A tryptophan in a proline-containing loop is the most distinctive residue of this site on chorismate mutase from Rhodoblastus. The binder is a 71-residue, two-helix minibinder. All structures and binding outcomes here are computer predictions, not measurements.

Target sequence: MSADETLAPNPEMAALRQKIDALDVELVDLLAERQRCIESAAEIKTRIGWPARIPPRVAEVLDRVGVRAREKKLDEELARSIWTTLVEWSIGYEERLMRSKDRA

Starting binder: SPSNLSPEEIEENRRMLRLAYRYMRSVERRREAARAAGGEAGEREARRLLDEFDELKAFAEHIERLLREQQ

Predicted starting complex, target first:
């Protein structure tokens, strides 16, 4: 995808950009849903005495994402990079949420 | 323990414990392979895997303690 701004005299490019933009909307919606699940997970972990970081689950998530990426012909390195970022951010977010509840 | 776990939660703890041990074995095999490969990249990967092993072990010990407290 070119970074150059090209005025819409090319309808194929315009249609492709609209499709990419629509996909990005769906991705953000899914990430927001994922964030809600992380918030719920923090509450559960507090109750059952688990830490925010669950090493075997982190490994399992990355393995599953790698398998799914291969099935869908998404570059595995890209997929693992994205999910590493998501997982690490989520762990930090959970730790922050769980510390707030401890202070209460 | 301040809260009792449901039977479903206890089983999830046991599943996580099994998963931790499975990944500990996998990580150890990968660490030996990284050391055998050698070089700066091999050494760096071996150290990363040792840290991962230690994290898995600490988590497993935490879950084992939690389960003992449930009787």
């Amino acid at each position: 995808m070119s970074a150059d701004e090209t005025l819409a005299p090319n309808p194929e490019m315009a249609a492709l950009r609209q499709k990419i933009d629509a996909l990005d909307v769906e991705l953000v919606d899914l990430l927001a849903e994922r964030q809600r699940c992380i918030e719920s997970a923090a509450e559960i972990k507090t109750r059952i005495g688990w830490p925010a970081r669950i090493p075997p689950r982190v490994a399992e998530v990355l393995d599953r994402v790698g398998v799914r990426a291969r099935e869908k012909k998404l570059d595995e390195e890209l997929a693992r990079s994205i999910w590493t970022t998501l997982v690490e951010w989520s762990i930090g977010y959970e730790e922050r949420l769980m510390r707030s509840k401890d202070r209460a | 323990s301040p809260s009792n776990l449901s039977p479903e939660e206890i089983e999830e703890n046991r599943r996580m414990l099994r998963l931790a041990y499975r990944y500990m074995r996998s990580v150890e095999r990968r660490r030996e392979a990284a050391r055998a490969a050698g070089g700066e990249a091999g050494e760096r990967e071996a150290r990363r895997l040792l840290d991962e092993f230690d994290e898995l072990k600490a988590f497993a010990e935490h879950i084992e303690r939690l389960l003992r407290e449930q009787q």

The binder's first helix runs past the target's Ile48, Trp50, Pro56, Glu60 and Asp63, while its second faces the stretch from Gly49 to Pro56. Every swap is in the binder, and each variant is built on and compared with the best design so far.

Problem. How does p.Met16Leu + p.Tyr23Glu + p.His62Asp fare?

Solution. Predicted binding is much weaker, with no reliable placement of the binder. Met16 had touched target Trp50, His62 had hydrogen-bonded to target Gly49's backbone, and Tyr23 to target Asp63. Glutamate at 23 may repel the target's acidic Glu60 and Asp63.

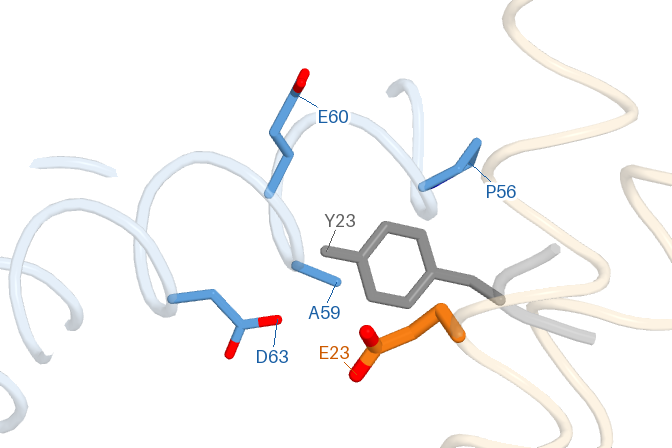
The p.Tyr23Glu swap near target Pro56, Ala59, Glu60 and Asp63, with old side chains gray, new ones orange and target residues blue. Each close-up shows one of several predicted models, with close polar atoms joined by dashes; the text goes by what most predictions agree on, which may be fewer bonds.

Problem. What does p.Glu12Leu + p.Met16Gln + p.Phe59Leu + p.Leu66Lys do?

Solution. It is predicted to bind far worse, and its position is uncertain. Glu12 and Met16 had met target Trp50, while Phe59 had covered target Pro51, Ile54, Pro55 and Pro56. A smaller leucine may span that nonpolar patch poorly.

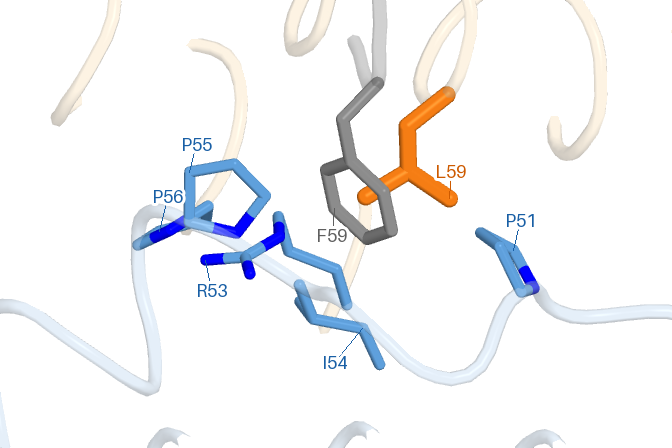
The p.Phe59Leu swap near target Pro51, Ile54, Pro55 and Pro56.

Problem. What follows from p.Leu19Gln + p.Tyr23Phe + p.Glu55Arg?

Solution. Predicted binding is weaker. Gln19 and Phe23 retain only target Pro56, and without a hydroxyl Phe23 cannot hydrogen-bond to target Asp63. Arg55 leaves target Pro55 for target Arg53, a probably unfavorable meeting of positive charges.

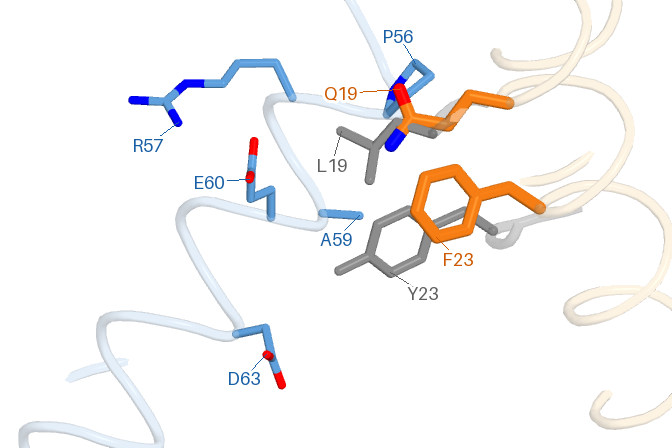
The p.Tyr23Phe and p.Leu19Gln swaps near target Pro56, Glu60 and Asp63.

Problem. How does p.Ser3Glu + p.Tyr23Ser + p.Glu55Ala + p.His62Leu compare?

Solution. This is expected to be a much weaker binder, with no dependable docking. Ser3 and His62 had hydrogen-bonded to the target backbone, and Glu55 had touched target Pro55. Serine at 23 keeps a hydroxyl but probably lacks tyrosine's reach.

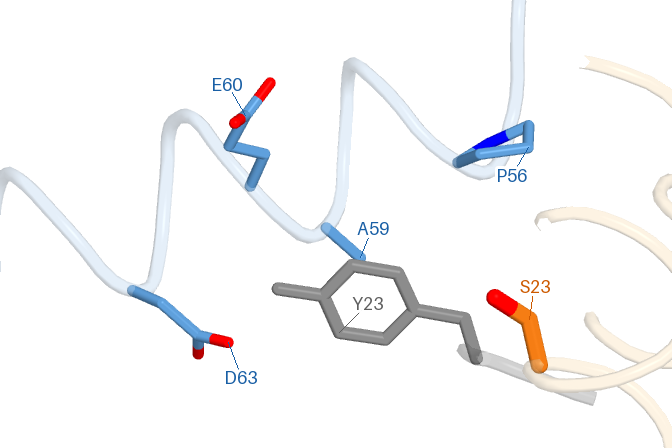
The p.Tyr23Ser swap near target Pro56, Ala59, Glu60 and Asp63.

Problem. What is the effect of p.Val27Ala + p.His62Phe?

Solution. The pair is predicted to be beneficial and is carried forward. Phe62 trades the hydrogen bond to target Gly49 for contact with target Pro51, and aromatic rings often sit well against proline. Position 27 stays off the interface, making Phe62 the likelier cause, though neither is tested alone.

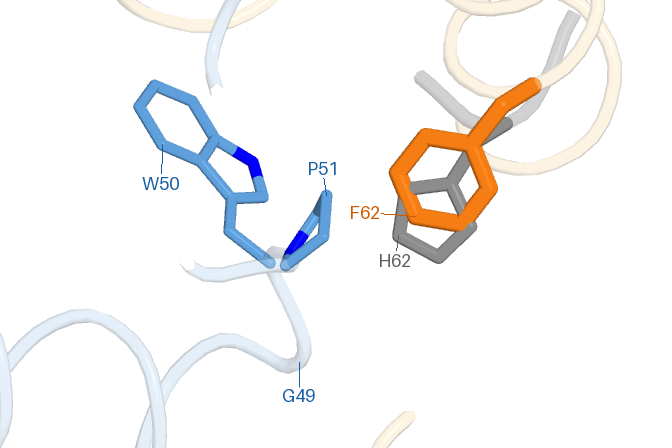
The p.His62Phe swap near target Gly49, Trp50 and Pro51.

Problem. What happens with p.Ala20Ser + p.Arg35Lys + p.Leu50Arg + p.Glu55Asp?

Solution. The set is predicted to be neutral and is not kept. Ser20 and Asp55 resemble their predecessors and still touch target Pro56 and Pro55, respectively. Binder positions 35 and 50 make no lasting contact.

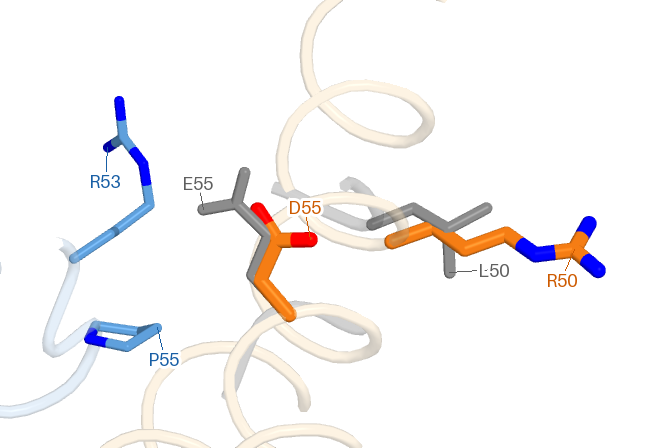
The p.Glu55Asp and p.Leu50Arg swaps, with target Arg53 and Pro55.

Problem. How does p.Asn13Trp + p.Leu19Lys + p.Phe59Met + p.Leu66Trp fare?

Solution. It is predicted to bind much worse, in a different orientation. Asn13's hydrogen bond to target Trp50 disappears, and Lys19 leaves target Pro56 and Glu60. The bulky new tryptophans take over the target prolines that Phe59 had covered, while Met59 shifts toward target Trp50 and Arg57.

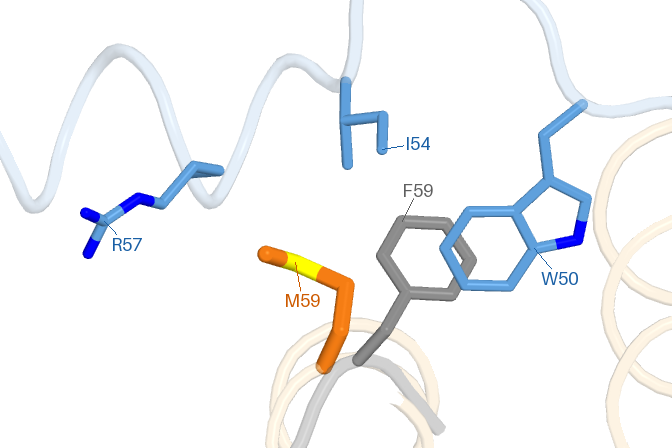
The p.Phe59Met swap in superimposed designs, with target Trp50, Ile54 and Arg57.

Problem. What does p.Leu19Lys + p.Ala20Val + p.Tyr23Arg + p.Leu66Thr do?

Solution. Predicted binding is far weaker. Arg23 forms a salt bridge with target Asp63, but both it and Lys19 lose target Glu60. Val20 still meets target Pro56, and Thr66 loses a faint contact with target Trp50. Complementary charge apparently cannot make up for the other changes.

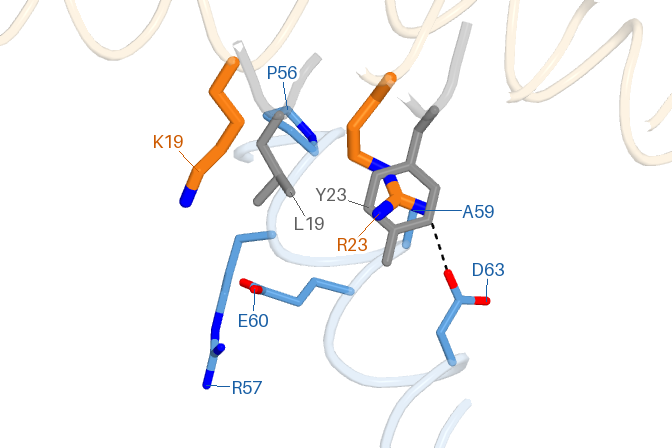
The p.Tyr23Arg and p.Leu19Lys swaps near target Pro56, Glu60 and Asp63.

Problem. How does p.Leu19Asp + p.Glu52Phe compare?

Solution. It is expected to be a weaker binder. Phe52 gains contact with target Pro55 and Ala59, but Asp19 loses target Glu60, and Tyr23 fits less closely against target Glu60 and Asp63. A short acid probably suits this acidic neighborhood less than leucine does.

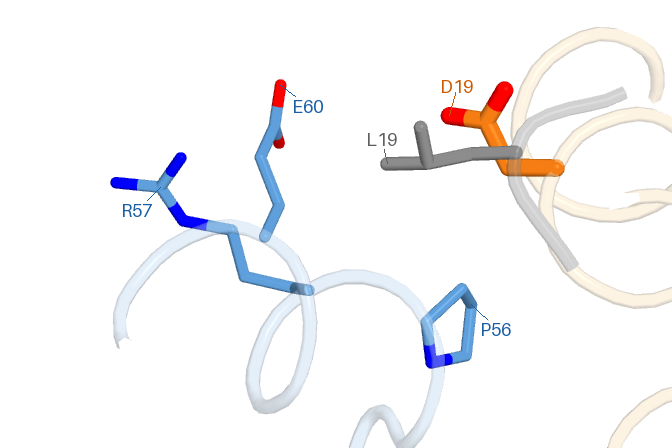
The p.Leu19Asp swap near target Pro56, Arg57 and Glu60.

Problem. What follows from p.Ala20Ser + p.Arg22Tyr + p.Arg31Tyr?

Solution. This variant is predicted to bind better and becomes the best design so far. Ser20 still touches target Pro56, and neither tyrosine engages the target, so their contacts do not explain the gain. A new salt bridge from binder Arg15 to target Glu60 may contribute.

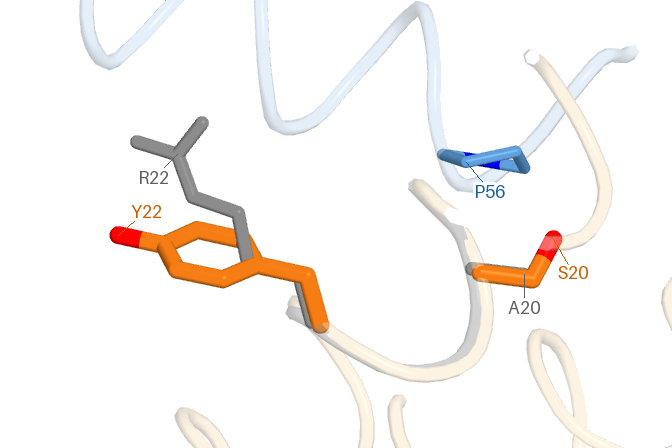
The p.Ala20Ser and p.Arg22Tyr swaps, with target Pro56.

Problem. What is the effect of p.Glu9Leu + p.Met16Leu + p.Leu56His + p.Leu66Met?

Solution. The combination is predicted to be deleterious. Leu16 adds target Ile54, Met66 settles against target Trp50, and His56 keeps target Pro55 and Pro56. However, Leu9 cannot form Glu9's salt bridge with target Arg47, Leu19 loses target Pro56, and binder Arg15 approaches the like-charged target Arg57. These costs may outweigh the gains.

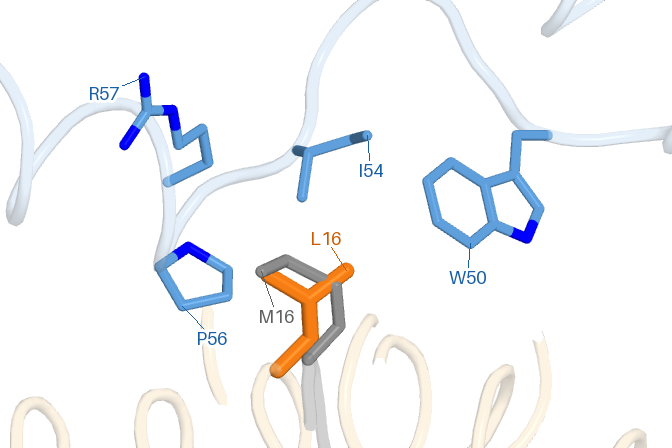
The p.Met16Leu swap near target Trp50, Ile54, Pro56 and Arg57.

Problem. What happens with p.Ser26Arg + p.Asp54Asn + p.Glu55Asp + p.Leu66Met?

Solution. Predicted binding is stronger, and all four swaps are carried forward. Arg26 reaches target Asp63 with a salt bridge, this time with Tyr23 still in place. Flexible Met66 rests against target Trp50, which leucine only grazed. Asp55 keeps target Pro55, and Asn54 stays off the interface. Arg26 and Met66 are plausible contributors, but neither is isolated.

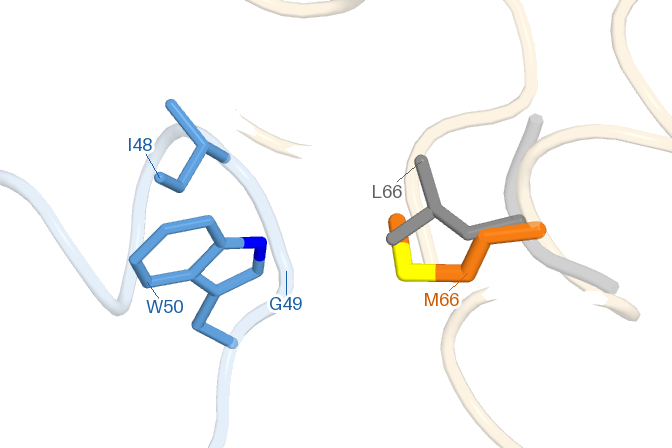
The p.Leu66Met swap near target Ile48, Gly49 and Trp50.

Problem. How does p.Tyr23Asp + p.Asp55Leu + p.Leu56Ile + p.Phe59Asn fare?

Solution. It is predicted to bind far worse, and no trustworthy complex emerges. The binder's 55, 56 and 59 had all met target Pro55. Small, polar Asn59 probably covers that patch poorly, and Asp23 brings negative charge toward target Glu60 and Asp63.

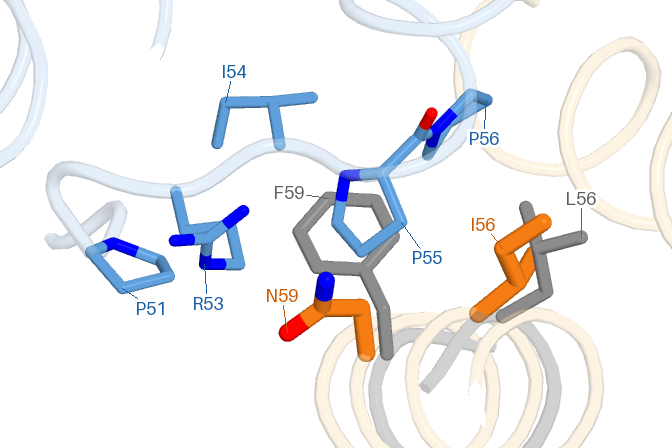
The p.Phe59Asn and p.Leu56Ile swaps in superimposed designs, with target Pro51, Ile54, Pro55 and Pro56.

Problem. What does p.Glu8Ala + p.Arg30Glu do?

Solution. Predicted binding is essentially unchanged, and the pair is not kept. Neither first-helix position engages the target before or after, which probably explains why even a charge reversal is tolerated.

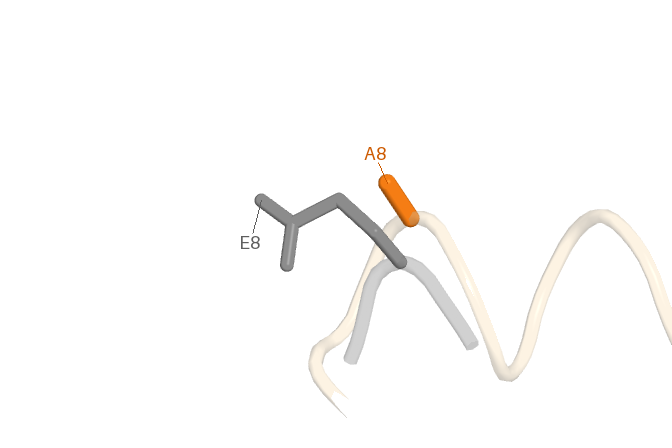
The p.Glu8Ala swap, with no target residue close enough to draw.

Problem. How does p.Glu11Ala + p.Asp51Gln compare?

Solution. It is predicted to be neutral, so the best design so far stands. Each swap removes a negative charge from a position without lasting target contact.

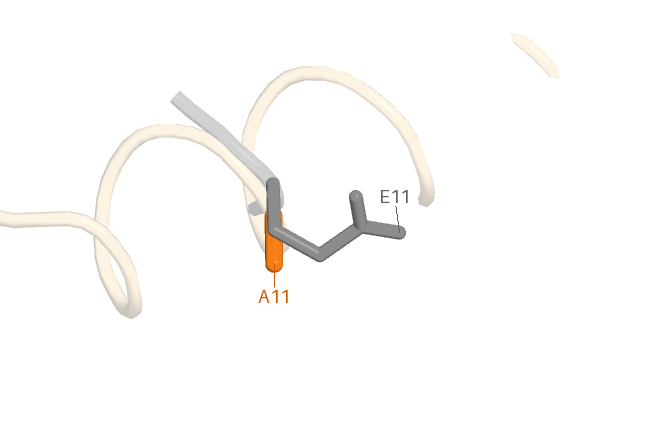
The p.Glu11Ala swap, with no target residue nearby.

Problem. What follows from p.Asn13Phe + p.Asp55Ile + p.Leu56Trp + p.Met66Asp?

Solution. This is expected to be a far weaker binder. Phe13 touches target Ile48 and Trp50 but cannot make Asn13's hydrogen bond, and charged Asp66 only skims the ring that methionine lay against. Ile55 and Trp56 meet the same target prolines as before, so their extra nonpolar bulk finds no new partner.

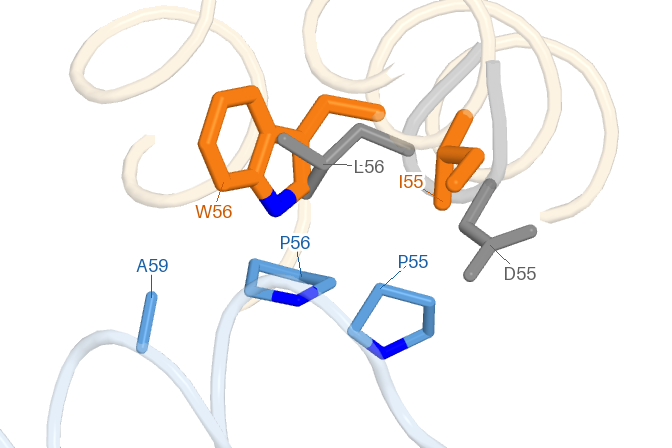
The p.Leu56Trp and p.Asp55Ile swaps near target Pro55, Pro56 and Ala59.

The best design overall carries p.Ala20Ser + p.Arg22Tyr + p.Ser26Arg + p.Val27Ala + p.Arg31Tyr + p.Asp54Asn + p.Glu55Asp + p.His62Phe + p.Leu66Met. It is predicted to bind far better than the start, with a confidently modelled interface.

Final binder: SPSNLSPEEIEENRRMLRLSYYYMRRAERRYEAARAAGGEAGEREARRLLDEFNDLKAFAEFIERMLREQQ

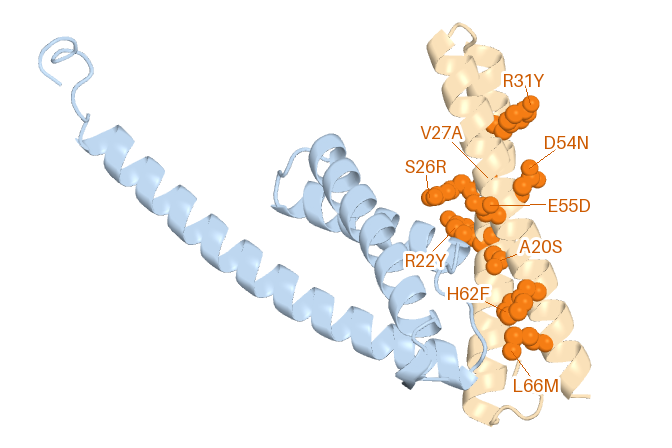
The final complex, with the target pale blue, the binder pale orange and side chains that differ from the start as orange spheres.

Because swaps come in groups, the lessons for single positions are inferences. Around target Trp50, the predictions favor a hydrogen-bonding Asn13 amid nonpolar Met16, Phe62, Ile63 and Met66. Over the target's Pro51, Ile54, Pro55 and Pro56, they favor aromatic rings at binder 59 and 62, supported by Leu56, with a small residue at 20 and either acid at 55.

Toward target Glu60 and Asp63, they favor Leu19 and Tyr23, whose ring supplies surface and whose hydroxyl bonds to Asp63, with Arg26 adding a salt bridge alongside. Every variant replacing Asn13, Leu19, Tyr23 or Phe59 is predicted to bind worse. The predictions argue against acids at binder 19 or 23, arginine at 55 beside target Arg53, bulky rings at 13, and charged side chains at 66 next to the target's tryptophan.